Changes to a nanobody against a Bacillaceae protein

The target is a putative peptidoglycan binding domain-containing protein from Bacillaceae.

Target sequence: MKEGGGYGGYNDRYIDLRVDDHPRPIEELIRLYQLRQLYFEKPRPEKVAAIEGTVKEEVAAHLVRLGYLSKERSADREALHEALTVYIHTENFEERQVEKGKIDLDVLQYMKQQPSPNEVG

Starting nanobody, numbered sequentially along the chain: QVQLQESGGGTVQPGGSLKLSCSAAPEDMRLLMIIGWFRQAPGQEREFVAGIIWNRGKTYYADSVKGRFTISRDNAMNAVYLQMNSVKAEDTAVYYCAAAKVVDDLSKAEYYDYWGQGTQVTVSS

Co-folded model of the target and the binder:
């Protein structure tokens, strides 16, 4: 058995304490799990929706809020597609990219949860 | 008003390397969503070279520089760098740092609100 100033003492690996320092550690673990799924899993077909109606309004509103799209261009379908593509690539969600005019609803759910870029703290 | 400060331009031989930098005050950097580099050769329009989403660190490149140029950020220095490697004669241009609070279209100059003064890069034998 290895004893020392670290955790565990017998060849234990580094323990990641970043979640323990988070103000809401359970919520952060859920977010990290959700991110792992977004990074590495393909869209489920039943979770893919057309960007129309309420879905379009939500996608546009959150892309504007997150800084990927200006409000002035938010009704333009092509601008919306370009902004969503940049968002997906910026967040490393390439496995979740679907055909033009559609979105993976798990991506949309994650968008809704993200704080605005200027709201740190 | 965001003030962008550029440096690092100069003359370099073909195949050589050069590093450009762009910085702003810390309080201004927190407002910026994207910082990038454009270049303009005589008689040409400004063309996108590279951009970085400041808070996320994700980088984007024009096809003409992919694999040769690297954009990076330094959060501590509130700076963005363009490392230019394997430079070619066609890389000769005035390089401008540019930034915006909203991405919109990262490859189009009209969507960048703040611009540096420009720094000349000359690739000559």
């Amino acid at each position: 058995m290895k004893e020392g100033g670290g955790y565990g003492g017998y060849n234990d690996r580094y323990i990641d304490l970043r979640v323990d320092d988070h103000p809401r550690p359970i919520e952060e673990l859920i977010r990290l799990y959700q991110l792992r799924q977004l990074y590495f899993e393909k869209p489920r077909p039943e979770k893919v929706a057309a960007i129309e109606g309420t879905v379009k309004e939500e996608v546009a509103a959150h892309l504007v809020r997150l800084g990927y799209l200006s409000k002035e261009r938010s009704a333009d379908r092509e601008a919306l597609h370009e902004a969503l593509t940049v968002y997906i690539h910026t967040e490393n969600f390439e496995e979740r990219q679907v055909e033009k005019g559609k979105i993976d609803l798990d991506v949309l759910q994650y968008m809704k949860q993200q704080p605005s870029p200027n709201e740190v703290g | 008003q965001v003030q962008l400060q550029e440096s690092g331009g100069g003359t370099v031989q073909p195949g050589g390397s050069l590093k450009l930098s762009c910085s702003a005050a810390p309080e201004d950097m927190r407002l910026l969503m994207i910082i990038g580099w454009f270049r303009q050769a005589p008689g040409q329009e400004r063309e996108f070279v590279a951009g970085i989403i400041w808070n996320r660190g994700k980088t984007y490149y024009a096809d003409s520089v992919k694999g040769r140029f690297t954009i990076s950020r330094d959060n501590a220095m509130n700076a963005v760098y363009l490392q230019m490697n394997s430079v070619k004669a066609e890389d000769t241009a005035v390089y401008y740092c540019a930034a915006a609070k909203v991405v919109d279209d990262l490859s189009k100059a009209e969507y960048y609100d703040y611009w540096g003064q420009g720094t000349q890069v000359t690739v000559s034998s």

All structures and binding outcomes here are computed predictions, and none is an experimental measurement.

L31T and D104F, placed in the starting design, shift predicted binding sharply for the worse. L31 in CDR1 only grazes target N118, but D104 in CDR3 hydrogen bonds to target S70, forms a salt bridge with R73 and pairs its backbone with that of Y68. The variant has no reliable pose. Phenylalanine cannot make the polar side-chain contacts, which may explain the loss.

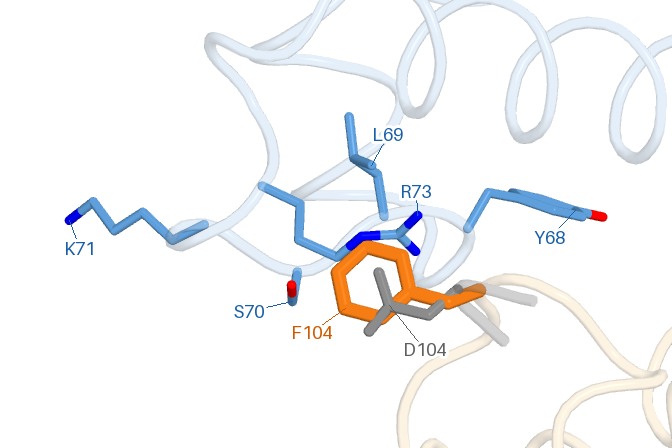
D104F is overlaid on the earlier pose near target Y68, S70 and R73, with the old side chain gray, the new one orange and target residues blue. In every panel, a dashed line is a polar contact in that particular model; the text follows the consensus of the predictions, so the two can differ.

K101Q, V103M and Y111E versus the starting design: much weaker in the prediction. Originally, K101 brushes target G67, V103 bonds to the G67 backbone and rests on Y68, and Y111 lies against target R73. The model cannot place this CDR3 variant with confidence, so disturbed packing at 103 or 111 is only a possible cause.

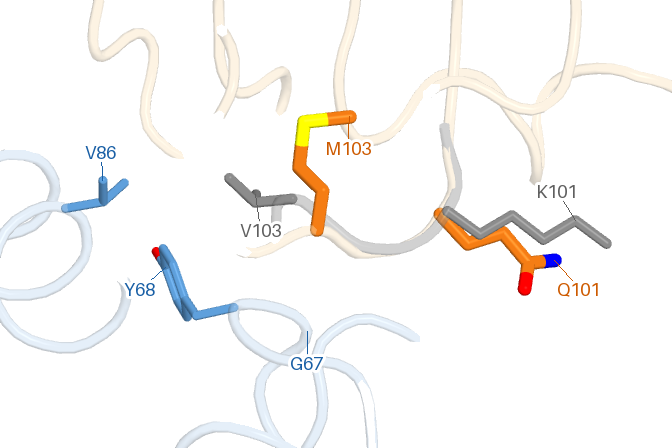
V103M and K101Q are overlaid on the earlier pose near target G67, Y68 and V86.

With L31V, R56L and Y111R, the binder is predicted to fall far short of the starting design, and its pose is uncertain. Leucine cannot keep the salt bridge from R56 in CDR2 to target E91, while arginine at 111 would put a positive charge beside target R73. Either could be costly.

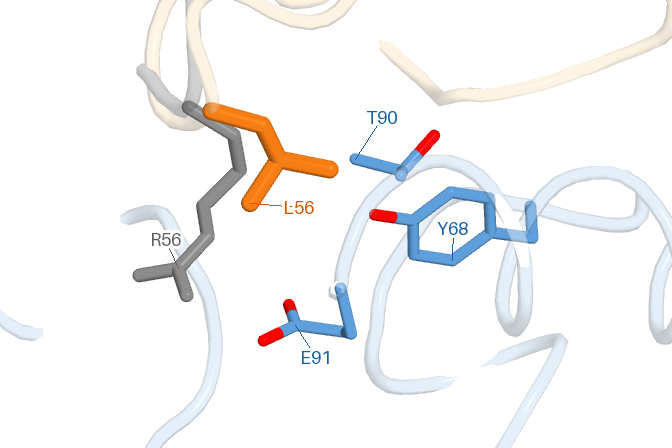
R56L is overlaid on the earlier pose beside target Y68, T90 and E91.

Predicted binding after V102S, V103Q and D105W is greatly reduced, so the starting design stays. The valines cover target Y68, L69 and S70, and polar replacements may suit that loop poorly. Any relief from removing the negative charge of D105 near target E82 is hidden, and no dependable pose emerges.

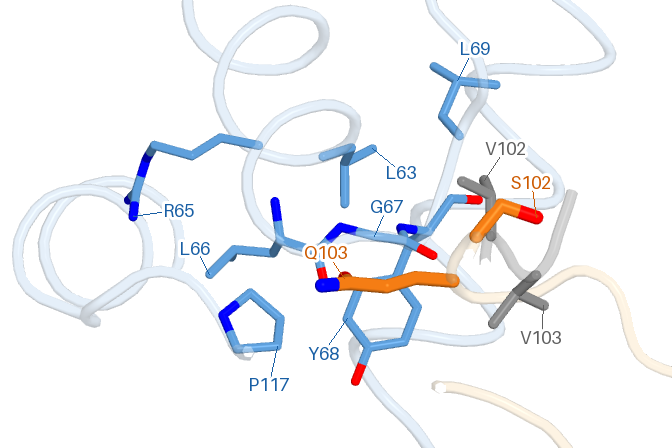
V103Q and V102S are overlaid on the earlier pose along target G67, Y68 and L69.

D28S, L32F and N55Y, placed in the starting design, shift predicted binding favorably. N55 in CDR2 hardly reaches target P117, whereas Y55 packs against it and hydrogen bonds to target Y68 and E91. In CDR1, position 28 makes no lasting contact and F32 only skims target N118. Binder R56 also gains a hydrogen bond to the target T90 backbone as binder Y60 loses one. The reach and hydroxyl of tyrosine offer a plausible explanation, though its effect is not isolated. All three changes carry forward.

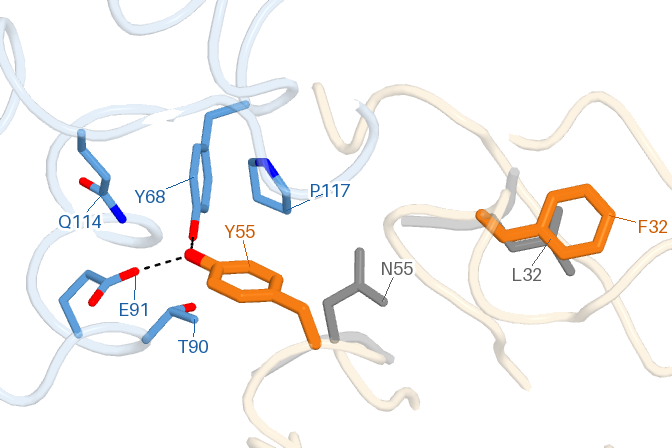
N55Y and L32F are shown with target Y68, E91 and P117.

L31P, Y55I and D104P versus the best design so far: much weaker predicted binding, with no trustworthy pose. Isoleucine lacks the hydroxyl that Y55 offers target Y68 and E91. Proline at 104 removes both the carboxylate and the backbone NH, which probably disrupts pairing with the target loop at Y68 and S70.

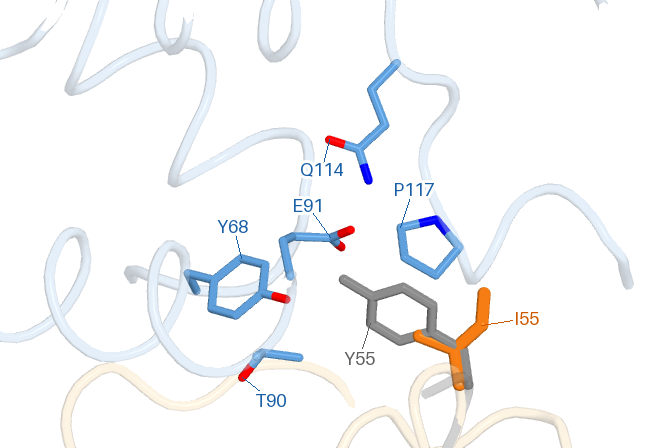
Y55I is overlaid on the earlier pose among target Y68, E91 and P117.

With I53A and R56H, the modelled binder greatly underperforms the best design so far. Both original CDR2 residues lean on target T90, and R56 also bonds to target Y39 and pairs with E91. The new pose is unresolved, but alanine would supply less packing surface, and the shorter, mostly neutral histidine is a poor salt-bridge partner.

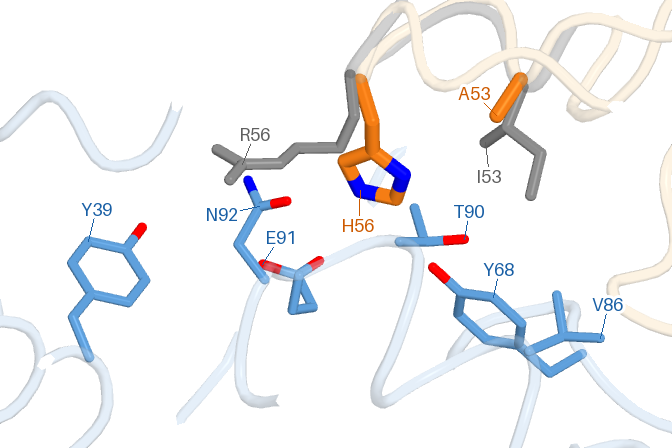
R56H and I53A are overlaid on the earlier pose near target Y39, T90 and E91.

Computed binding after K58L, Y60M and V103L drops steeply, leaving no convincing pose. In CDR2, K58 hydrogen bonds to the target H89 backbone and N92, and Y60 bonds to target T90. Their hydrophobic replacements would give up those bonds, and leucine at 103 may also fit differently against target Y68.

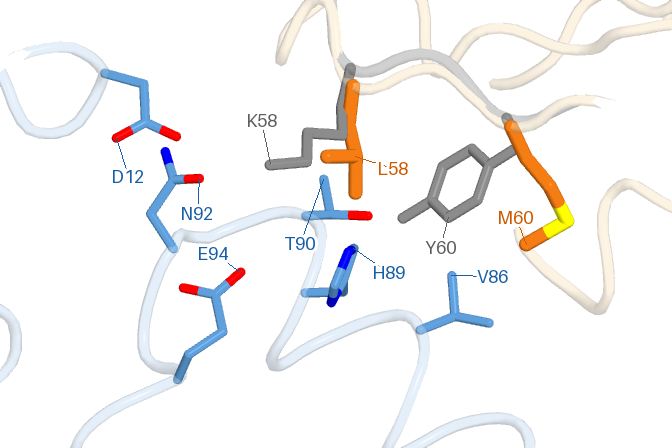
K58L and Y60M are overlaid on the earlier pose beside target H89, T90 and N92.

F32L, K58Y and V103I, placed in the best design so far, shift predicted binding strongly for the worse. Y58 still packs against target H89 and T90 but loses the lysine's hydrogen bonds to H89 and N92, and binder Y60 comes off H89. I103 keeps the valine's contacts, while L32 gives up only a faint touch on target N118. The contacts suggest that packing at 58 does not replace polar bonding.

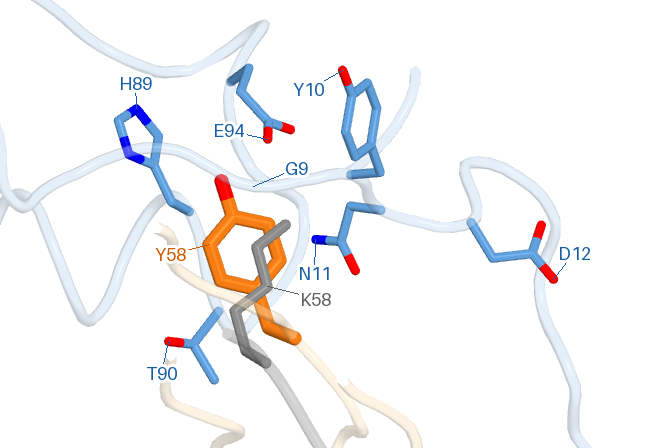
K58Y is shown with target H89, T90 and E94.

Y55W, K58R and V102Y versus the best design so far: far weaker, as modelled. R58 keeps the lysine's contacts and adds a salt bridge to target E94, and Y102 extends its packing to target G67. W55 lies on target P117 and V120 but loses the hydrogen bonds to Y68 and E91. That loss may outweigh the additions, although the contacts alone do not settle it.

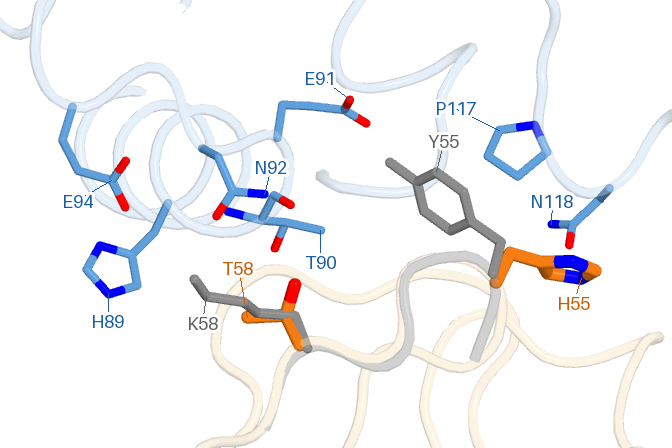
Y55H and K58T are overlaid on the earlier pose near target H89, E91, N92 and P117.



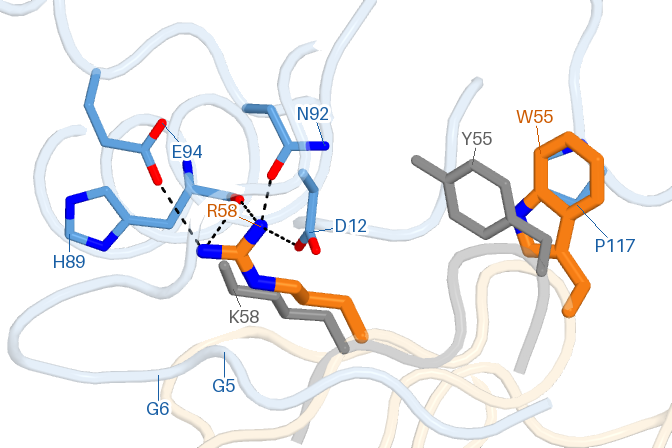
K58R and Y55W are shown with target H89, N92, E94 and P117.

With M33H, Y55H and K58T, a variant that comes just before the Y55W one, the binder is predicted to do far worse than the best design so far, and it cannot be placed reliably. M33 in CDR1 rests on target G67, Y68 and P117, where a polar ring may fit poorly. The shorter side chains at 55 and 58 may also fall short of their hydrogen-bond partners.

Predicted binding after M33Y, Y55V and V103G is much reduced, again without a settled pose. Tyrosine could crowd the place M33 fills beside target G67 and Y68. Valine cannot make the side-chain hydrogen bonds of Y55, and glycine removes the side chain that V103 lays on target Y68.

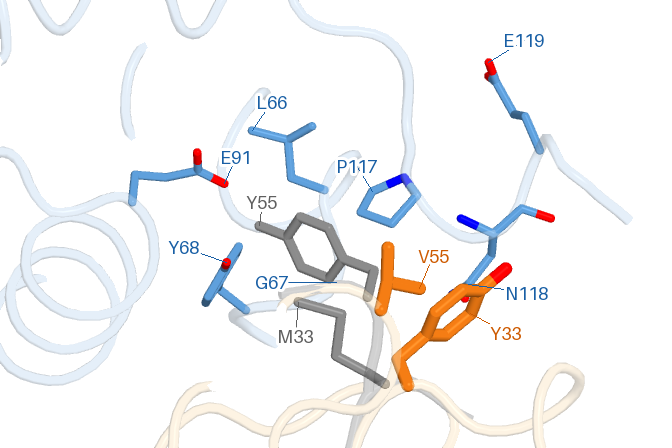
M33Y and Y55V are overlaid on the earlier pose near target G67, Y68, E91 and P117.

L31I, I53L and D104M, placed in the best design so far, shift computed binding far downward and leave the pose in doubt. The first two changes are conservative, although I53 does sit against target T90. Methionine cannot reproduce the aspartate's bonds to target S70 and R73, which again suggests that position 104 needs a polar group.

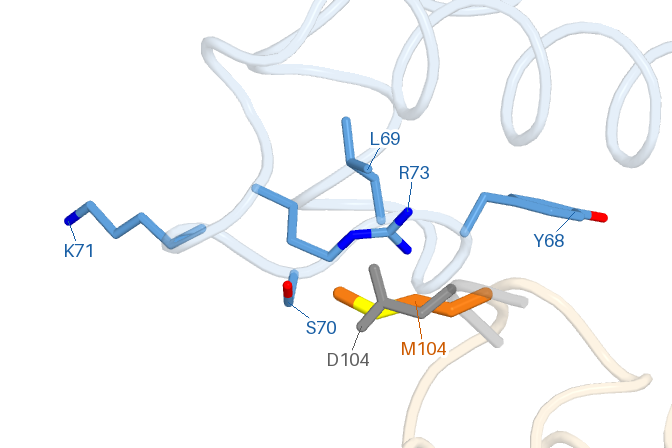
D104M is overlaid on the earlier pose beside target Y68, S70 and R73.

R30K, L31S and L106F versus the best design so far: stronger in the prediction. The CDR1 changes remove glancing contacts around target N118 and V120. F106 in CDR3 packs against target V86 as the leucine does. The ring may cover that hydrophobic residue better, but the contacts show no clear cause for the gain. All three changes are kept.

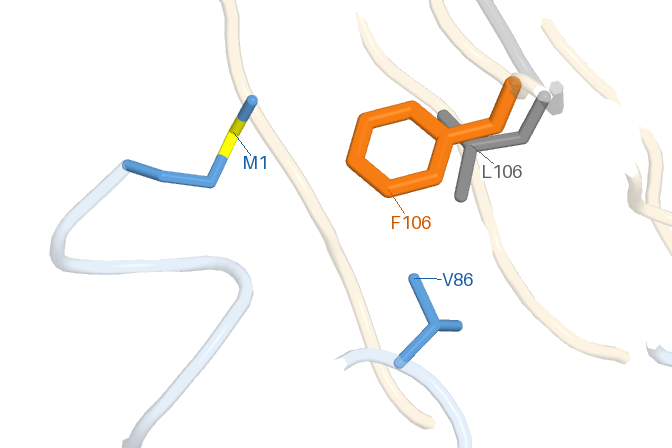
L106F is shown with target M1 and V86.

With T59G and D104N, the binder is predicted to outperform the best design so far. N104 keeps the backbone pairing with target Y68 and the hydrogen bonds to S70, while losing the R73 salt bridge and the packing on L69 and S70. Hydrogen bonding therefore seems to matter more here than charge. Position 59 has no stable contact before or after, but neighboring Y60 gains packing on target V86 and a bond to the T90 backbone. Binder Y55 settles onto target Y68, and binder K58 stops packing against target H89. Glycine may let CDR2 adjust, though the two changes cannot be separated. Both carry forward.

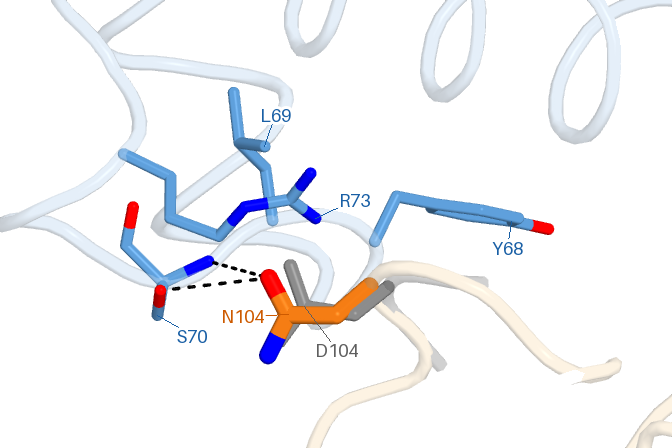
D104N is shown with target Y68, L69, S70 and R73.

Predicted binding after Y55R, Y60N and F106W is greatly reduced. R55 forms a salt bridge with target E91 but loses the tyrosine's contacts with Y68 and P117. N60 no longer holds target V86, H89 or T90, and W106 loses its contact with V86. The loss of aromatic packing and hydrogen bonds across these sites probably explains the result.

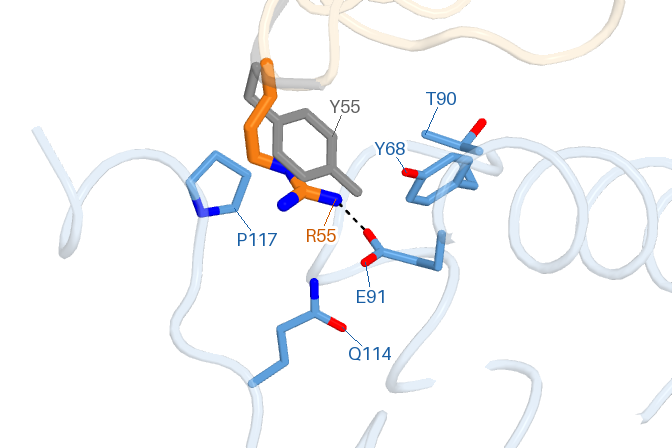
Y55R is shown with target Y68, E91 and P117.

The best design overall carries D28S, R30K, L31S, L32F, N55Y, T59G, D104N and L106F. It is predicted to bind far better than the starting design, with a confidently modelled interface.

Final sequence: QVQLQESGGGTVQPGGSLKLSCSAAPESMKSFMIIGWFRQAPGQEREFVAGIIWYRGKGYYADSVKGRFTISRDNAMNAVYLQMNSVKAEDTAVYYCAAAKVVNDFSKAEYYDYWGQGTQVTVSS

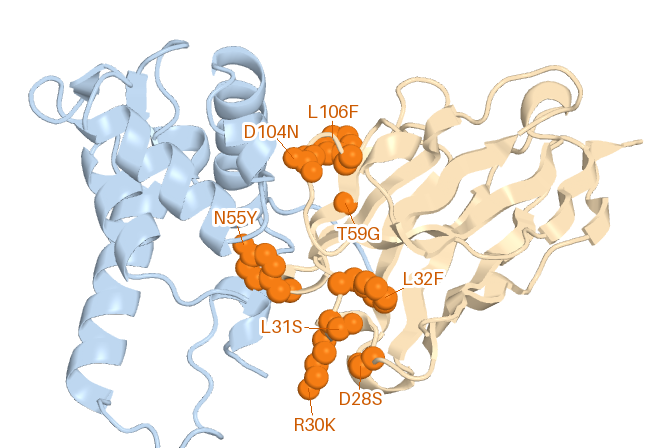
The final complex is shown with the target pale blue, the binder pale orange and the side chains that differ from the start as orange spheres.

The predictions favor a binder that holds two neighboring parts of this target. Along the target loop from G67 to S70, they favor modest hydrophobic side chains at binder 33, 102 and 103, backbone pairing through 103 and 104, and a small hydrogen-bonding residue such as asparagine at 104. Around target V86 to E91, they favor tyrosines at binder 55 and 60 that both pack and hydrogen bond, I53 against T90, R56 paired with E91, K58 bonded to the H89 backbone, and F106 on V86. Binder Y111 adds contact with target R73.

The predictions disfavor variants with nonpolar residues at 104, or with replacements for Y55, R56, K58, Y60 or V103, even some that add a salt bridge. Because every variant combines changes, these preferences for single positions remain inferences.